A methionine lies amid the helical surface we are trying to cover, with leucine, valine and isoleucine side chains for company and charged residues around the rim. The surface belongs to a GAF domain-containing protein from Niastella vici, and the binder is a minibinder of 85 residues.

Here is the target: MRFFYLAFTEGIIYSTYGNAIIRSKYTIAEINSIKGLHTNEKEEIMQDITTLCNMLQVVFAKKTRSNCTVLIKVPILSCPVSPDSELKILCIDYKHQLLRDTNEYLKLKHTVIGNTAFQFIVGNVLNNNAQFYYLNNNIPETRNYHTTYRPEYQNQKLPYKSELVYPVIPLATESSSTENEKITIWGFICIESDRKNSFLDEYDVSIIAAVADSLFEVIMKVNKLKAQKLA

And here is the starting binder: SFPEFMKAFIKLRGRKGRRGRRLAFAELLLYYLRLLIEEGEAPFSDEDKAEIRQMIEDLKNDPDAVDVDEMLSRIFKILRKLRRS

Computed backbone of the complex, before any changes:
């Protein structure tokens, strides 16, 4: 019995890098547009974001014993995610940057509507549902699964079979009686595995949540710096 | 090991408030640094390895005494060095 994998039969093209720069050009340009921010501060912000992305990749690759890819996506506009939002790639783990750093991937219009996981999360957050993350351990058998990464996907195997997506949201308040407080989404952490059944609700979500908490603080810091510039 | 990490992580994250979340995050970062040291691929100085070991012990033995903001700052300083090989 012979089974054909297109996405993984090509060798990894080794790069002297670069070059986070190519995939991060939108993020670097946005940070660089903040006047008054020292070059060292911009570099540290990007290094910390990249570190979080790479840490998740290493931890989950070891835990799952699979080829994991980690992406962080944020809204193009510096405002909360809505159902009609367009997203940009903030970071891809360095192990997989070259595989996804093609002109095809960078030109894709990443949208909430065009992505099953993002639609699910946005819908559940807007409806105050308890499960506001997306976990799919069997993507090949999921009907109507779609993703902006491969918009022409039809009966074709994606390079991943499991996915865990967690939203970047404000840190929860201690009060459960604050019912009018609306939760805002500032981005998504996406973890993809090339094996089915790679992720567990109990453990994996807690790890991603800790990273999302830190990433929320970084995004708010950047937004404050932008607001100070405009004032 | 991952099970031992996860047990410690959940315990710290279960503490009340932002402090517990930040202690758990430090635990996750220290676990990551330990994985990098064990695999031998990253160039750590002996000083940084000793510092990492000390932070692991401090967090294990007396998390209430830890200045978590200082610990996180030190962890990220070490992590930033790795990018500058």
């Amino acid at each position: 019995m012979r089974f054909f994998y297109l996405a993984f039969t090509e060798g990894i093209i080794y790069s002297t890098y670069g070059n986070a720069i190519i995939r991060s050009k939108y993020t670097i340009a946005e940070i660089n547009s903040i006047k008054g921010l020292h070059t060292n501060e911009k570099e540290e912000i990007m290094q910390d974001i990249t570190t979080l992305c790479n840490m998740l990749q290493v931890v989950f690759a070891k835990k799952t014993r699979s080829n994991c890819t980690v992406l962080i996506k944020v809204p193009i506009l510096s405002c909360p995610v809505s159902p009609d939002s367009e997203l940009k790639i903030l970071c891809i783990d360095y192990k997989h940057q070259l595989l996804r750093d093609t002109n095809e991937y960078l030109k894709l219009k990443h949208t909430v509507i065009g992505n099953t996981a993002f639609q699910f999360i946005v819908g559940n957050v807007l409806n105050n549902n308890a499960q506001f993350y997306y976990l799919n351990n069997n993507i090949p058998e999921t009907r109507n699964y779609h993703t902006t990464y491969r918009p022409e996907y039809q009966n074709q195997k994606l390079p991943y079979k499991s996915e865990l997506v967690y939203p970047v949201i404000p840190l929860a308040t201690e009060s459960s009686s604050t019912e009018n407080e609306k939760i805002t989404i500032w981005g998504f952490i996406c973890i993809e595995s090339d094996r089915k059944n790679s992720f567990l609700d109990e453990y994996d979500v807690s790890i991603i949540a800790a990273v999302a908490d830190s990433l929320f603080e970084v995004i708010m810091k950047v937004n404050k710096l932008k607001a100070q510039k405009l004032a | 090991s991952f099970p031992e990490f996860m047990k410690a992580f959940i315990k710290l994250r279960g503490r009340k408030g932002r402090r517990g979340r930040r202690l758990a995050f430090a635990e996750l970062l220290l676990y990551y640094l330990r994985l990098l040291i064990e695999e031998g691929e990253a160039p750590f100085s002996d000083e940084d390895k000793a510092e990492i070991r000390q932070m692991i012990e401090d967090l294990k033995n007396d998390p209430d005494a830890v200045d978590v903001d200082e610990m996180l700052s030190r962890i990220f300083k070490i992590l930033r060095k790795l990018r500058r090989s």

Every structure and binding outcome here is a prediction, with no affinity measurement behind it.

That methionine is the target's M55, and the binder's second helix rests on it through L28, L29 and Y32. The binder's first helix covers the target's Y203, I207 and A210, while its fourth reaches E44, Q47, D48 and T51. Each step makes a pair of substitutions in the baseline, the best design so far, so neither can take sole credit or blame.

We begin with L to M at position 28 and Y to T at position 32 of the binder. According to the structural model, the pair greatly decreases binding. Both original residues touch the target's M55, with L28 also on I207 and Y32 on V58. The binder now shifts, and the replacements meet the target's F8, with T32 also reaching T9 and I12. Threonine is probably too short to cover the old patch.

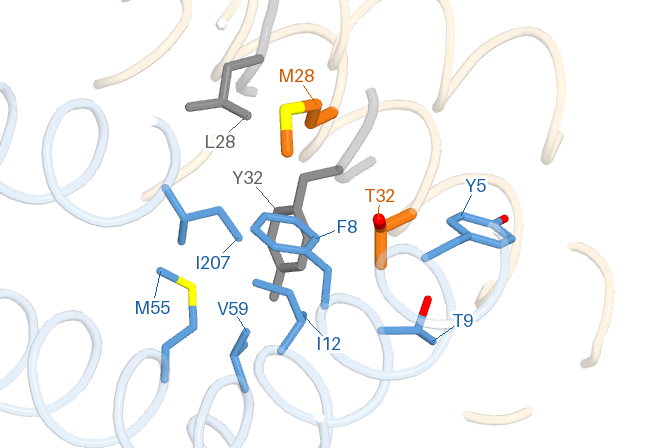
Substitutions L to M at position 28 and Y to T at position 32, with old side chains gray, new ones orange and target residues, including F8, M55 and I207, blue. Only one of the repeated predictions is pictured each time, with dashes for its possible hydrogen bonds; a bond that most other predictions lack is treated as absent in the text.

Next, I to M at position 10 with E to D at position 39 is a predicted gain for binding. The binder's I10 only grazes the target's S206, whereas the longer, flexible methionine settles against both S206 and Y203. The shorter D39 gives up a faint touch on the target's K62. The added packing is the likelier explanation, and both substitutions enter the baseline.

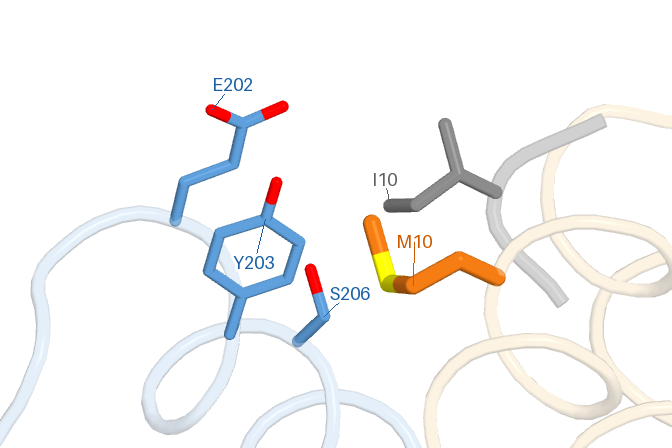
I to M at position 10, beside the target's E202, Y203 and S206.

Then come L to N at position 35 and R to Q at position 84, a large predicted regression from the baseline. The binder's L35 lies against the target's K62, and R84 forms a salt bridge with E44. The variant cannot be placed reliably, so we have only the old contacts to reason from. Asparagine offers less greasy surface, and glutamine has no charge to pair.

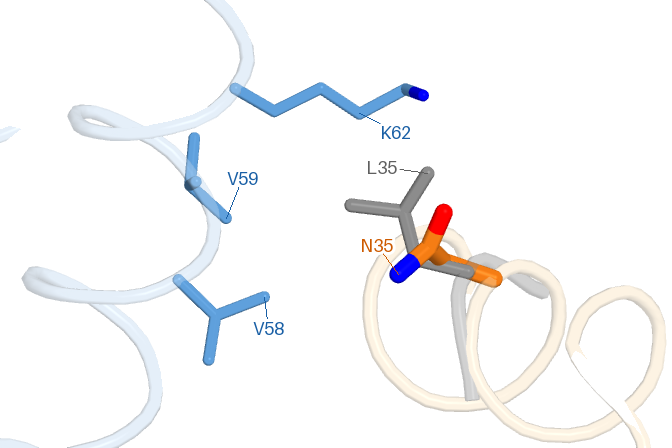
L to N at position 35, near the target's V58, V59 and K62.

With R to Q at position 13 and R to V at position 83, the model predicts much weaker binding. In the baseline, R13 brushes the target's S206, A209, A210 and D213, and R83 leans on Q47. No dependable pose emerges. Both replacements lose reach and positive charge, which may matter beside acidic target residues.

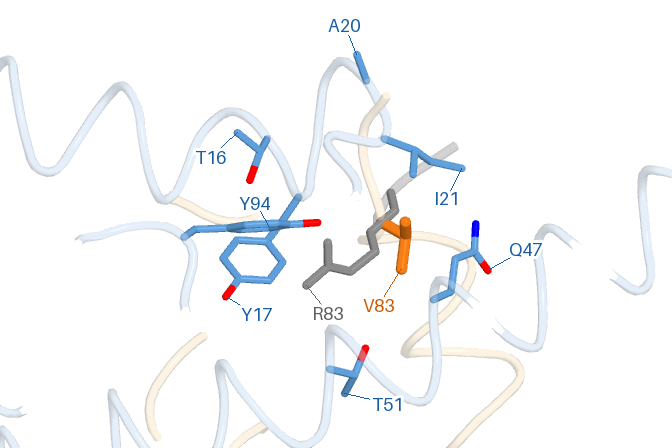
R to V at position 83, with the target's Q47 and T51.

F to Y at position 2 with Y to R at position 32 is a heavy computed loss. The binder's F2 rests on the target's K63 and I207, and Y32 on M55 and V58. The new arrangement is uncertain, but adding a hydroxyl at one spot and a charge at the other plausibly suits these largely nonpolar contacts poorly.

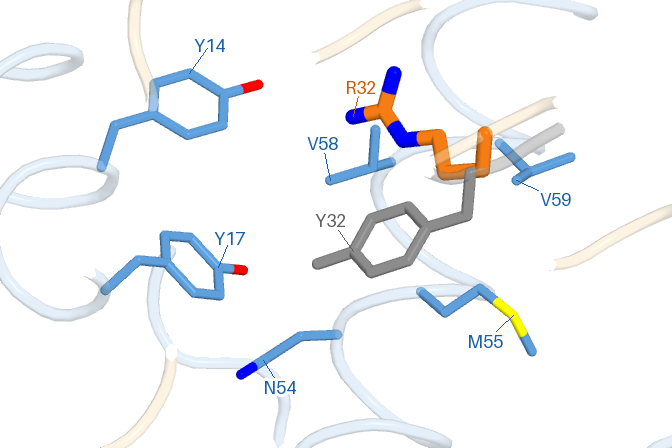
Y to R at position 32, by the target's M55, V58 and V59.

Now take F to R at position 2 and R to F at position 80, which are predicted to fall far below the baseline. No convincing pose is found. The first would put a positive charge by the target's K63. The second removes packing on the target's E44 and a salt bridge to D48. Either could be costly.

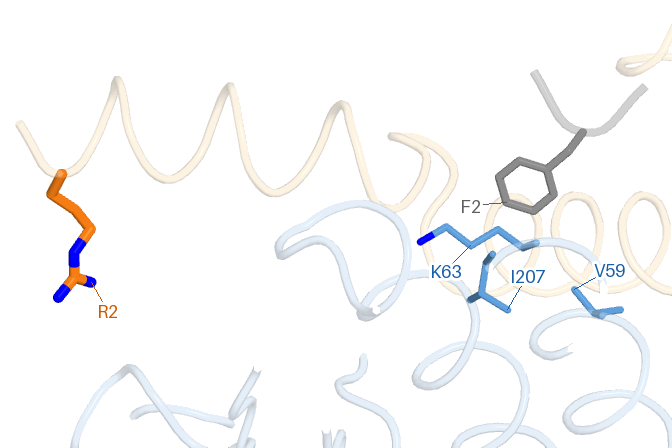
F to R at position 2, near the target's V59, K63 and I207.

L to W at position 36 and R to W at position 83 sharply reduce modelled binding. The binder's L36 has no stable partner, but W36 finds the target's K25, and W83 adds the target's I28 and T50 to the contact with Q47. Meanwhile the binder moves, pulling its F2 off I207, Y31 off V59 and L79 off T51. The bulky rings seem to buy new contacts at the expense of established ones.

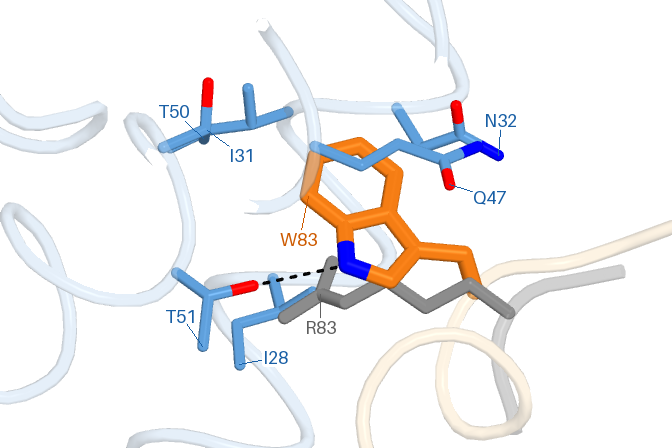
R to W at position 83, among the target's I28, Q47 and T50.

Y to N at position 32 with L to I at position 79 is a large predicted loss. The complex is too uncertain to read. Asparagine probably cannot cover the target's M55 and V58 as the ring does, and isoleucine, branching nearer the backbone, may fit T51 less well than leucine.

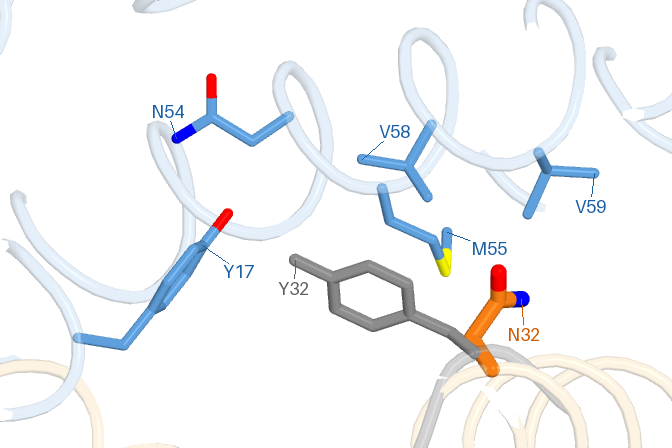
Y to N at position 32, alongside the target's N54, M55 and V58.

For R to K at position 13 and F to L at position 76, the prediction is a steep drop from the baseline. The pose moves. Of the arginine's light contacts, the binder's K13 keeps only the target's S206, and L76 loses the phenylalanine's hold on D48. Keeping the charge or the hydrophobic character is apparently not enough for this pair.

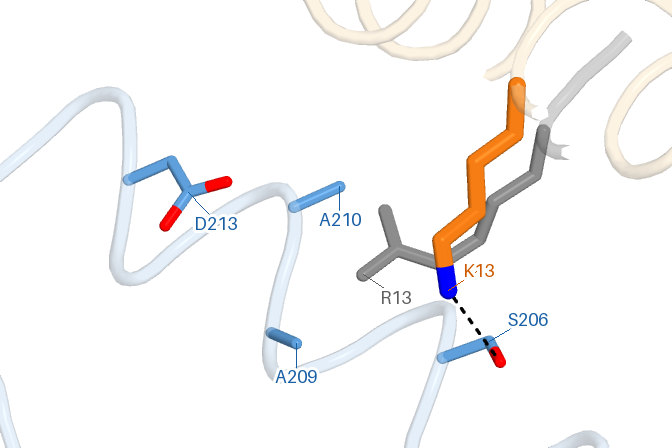
R to K at position 13, with the target's S206, A209, A210 and D213.

According to the model, L to V at position 35 and L to M at position 36 weaken binding greatly. The binder's V35 still meets the target's K62, and position 36 still has no lasting partner. The binder shifts, but these contacts do not explain the result.

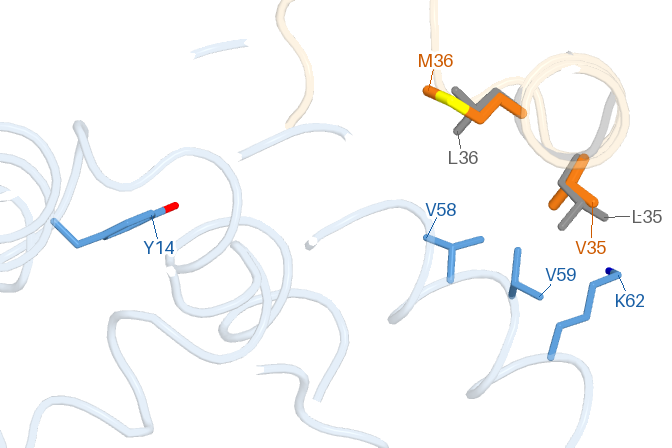
L to V at position 35 and L to M at position 36, with the target's V58, V59 and K62.

R to D at position 18 with L to F at position 28 is a major computed loss. The binder's R18 pairs with the target's E217, whereas aspartate breaks that salt bridge and just skims L171. F28 keeps the target's M55, V59 and I207 and adds L56, but the pose changes and the binder's F2 and M6 leave I207. Charge reversal, crowding or both could be responsible.

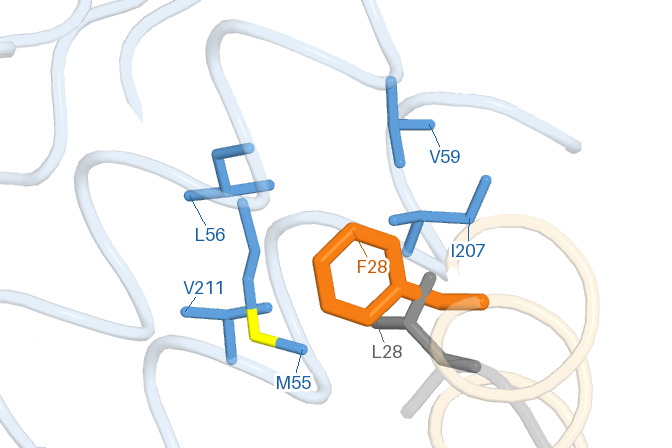
L to F at position 28, among the target's M55, L56, V59 and I207.

We turn to L to Y at position 35 and R to L at position 83, a severe predicted regression. The model gives no trustworthy placement. Tyrosine may fit poorly where leucine meets the target's K62, and L83 cannot hydrogen-bond through its side chain to the polar surface around the target's Q47.

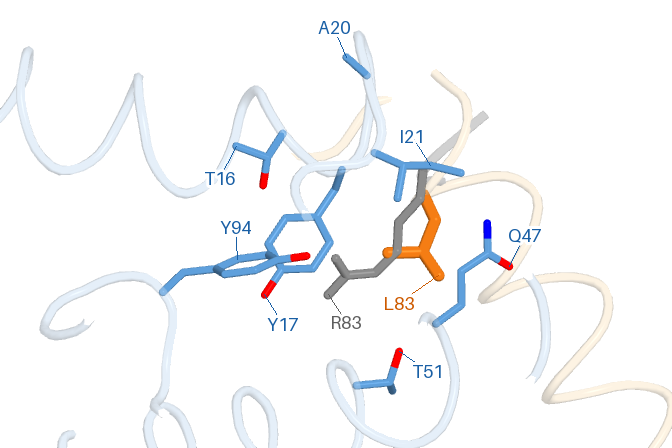
R to L at position 83, near the target's Q47 and T51.

R to K at position 21 and R to L at position 84 are expected to decrease binding substantially. These binder arginines form salt bridges with the target's D213 and E44, respectively. Lysine could in principle keep its bridge and leucine could not, though without a reliable pose we cannot check.

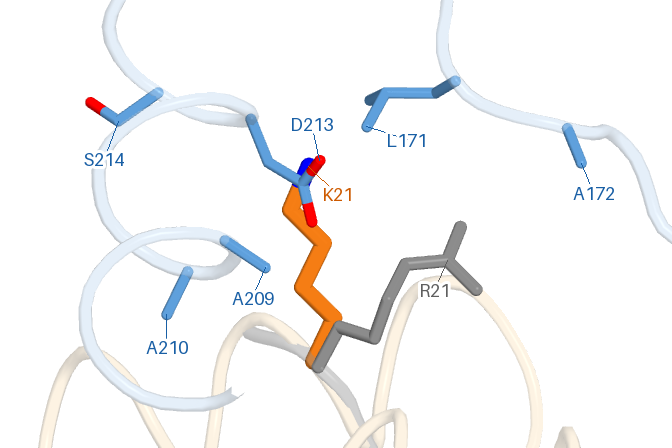
R to K at position 21, by the target's A210, D213 and S214.

Y to M at position 31 with R to G at position 83 is a large loss in predicted binding. The binder gives up a ring on the target's V59 and the whole side chain that meets Q47, and its position becomes unclear. Glycine may also loosen the binder's fourth helix.

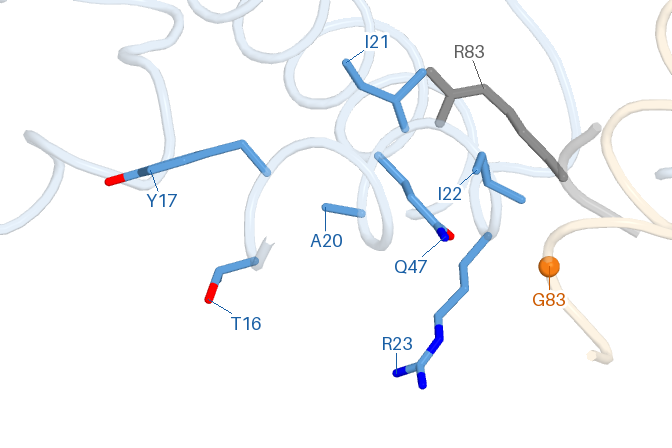
R to G at position 83, with target residues including I21 and Q47.

Next come F to M at position 2 and F to W at position 76, a predicted improvement on the baseline. The pose adjusts, and the binder's M2 keeps the target's K63 while exchanging I207 for K62. Where F76 meets only the target's D48, W76 also covers T51 and L52. The broader ring probably fills this spot better, while methionine can follow the lysines' nonpolar stems. Both substitutions are carried forward.

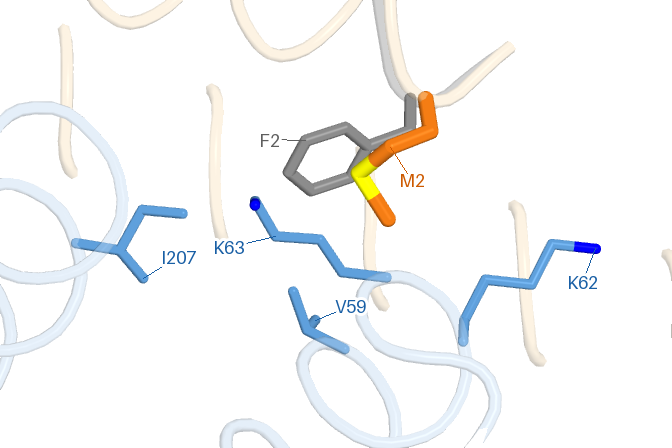
F to M at position 2, beside the target's V59, K62, K63 and I207.

In the model, M to L at position 2 and L to Y at position 28 greatly decrease binding. The binder's L2 keeps the target's K63 but loses K62. Y28 retains the leucine's partners, adds the target's V211 and hydrogen-bonds to the backbone of L56, yet the binder's L79 comes away from T51. Local gains here may cost the fit elsewhere.

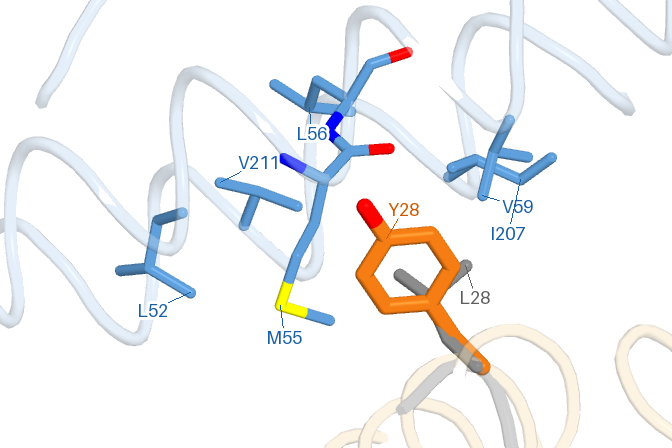
L to Y at position 28, among the target's M55, L56, I207 and V211.

R to N at position 21 with F to M at position 25 is predicted to be roughly binding-neutral. The binder's salt bridge to the target's D213 fades to a slight touch. F25 sits among the target's L52, A210, V211 and S214, and M25 keeps only V211. The contacts do not tell us why this costs so little. The baseline stays as it is.

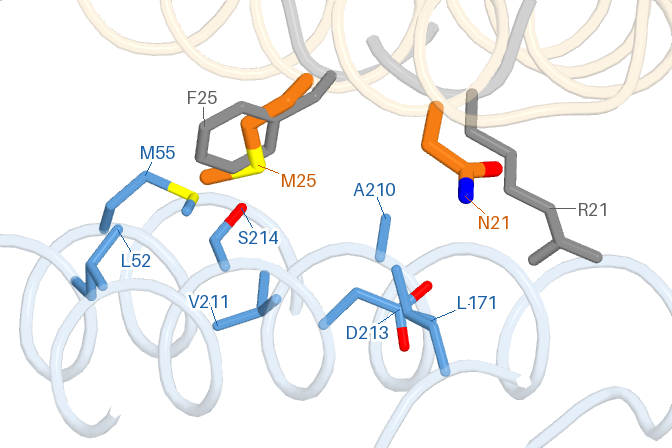
F to M at position 25 and R to N at position 21, with the target's L52, V211 and D213.

F to R at position 25 with E to Q at position 41 is a large computed regression, and yields no credible pose. The binder's E41 sits in a loop without steady target contact, so suspicion falls on the arginine. Unlike methionine, it would bring a charge into the mostly nonpolar pocket by the target's L52 and V211.

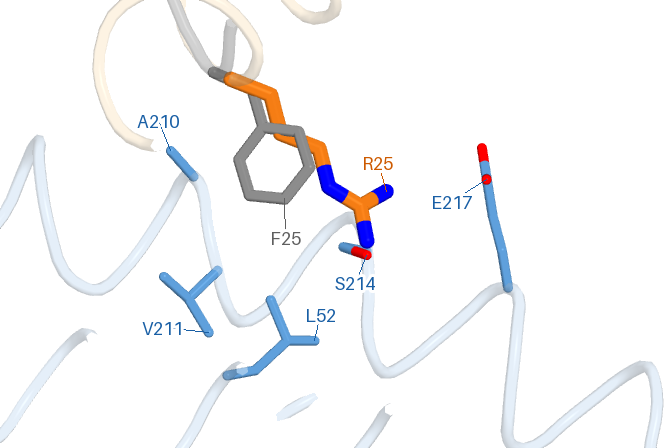
F to R at position 25, near the target's L52, A210, V211 and S214.

The best design overall therefore carries M2, M10, D39 and W76. It is predicted to bind better than the starting design, and its interface is modelled with confidence.

Here is its sequence: SMPEFMKAFMKLRGRKGRRGRRLAFAELLLYYLRLLIEDGEAPFSDEDKAEIRQMIEDLKNDPDAVDVDEMLSRIWKILRKLRRS

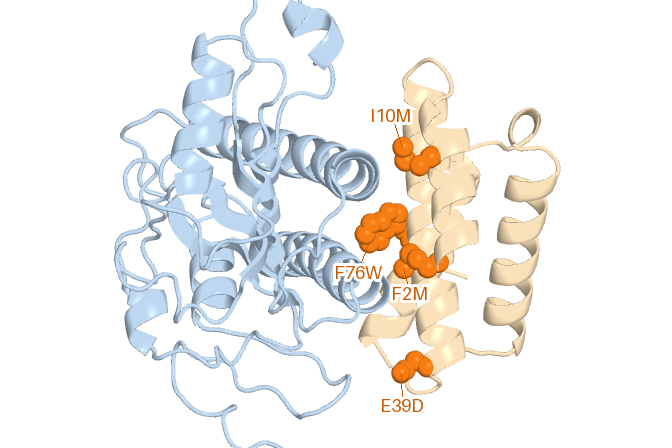
The whole final complex, with the target pale blue, the binder pale orange and the side chains that differ from the start as orange spheres.

So what does this target want? The predictions favor a nonpolar center, with the binder's L28, Y31, Y32 and L35 over the target's M55, V58 and V59, and its F5, M6 and F9 on I207. They favor flexible methionines at binder positions 2 and 10, and a broad ring at 76 against the target's D48, T51 and L52. Binder position 25 suits a hydrophobic side chain, either phenylalanine or methionine.

Around the rim, they favor keeping the binder's arginines: R13 by the target's S206 and A209, R18 with E217, R80 with D48, and R83, which now bridges to E44 and D48 and hydrogen-bonds to Q47 and T51. The bridge from the binder's R21 to D213 looks more negotiable.

With the caution that substitutions always come in pairs, the predictions argue against charged or small polar residues in the nonpolar center, rings at binder position 28, and trading away R83. They also argue against any added contact that pulls the rest of the binder out of place.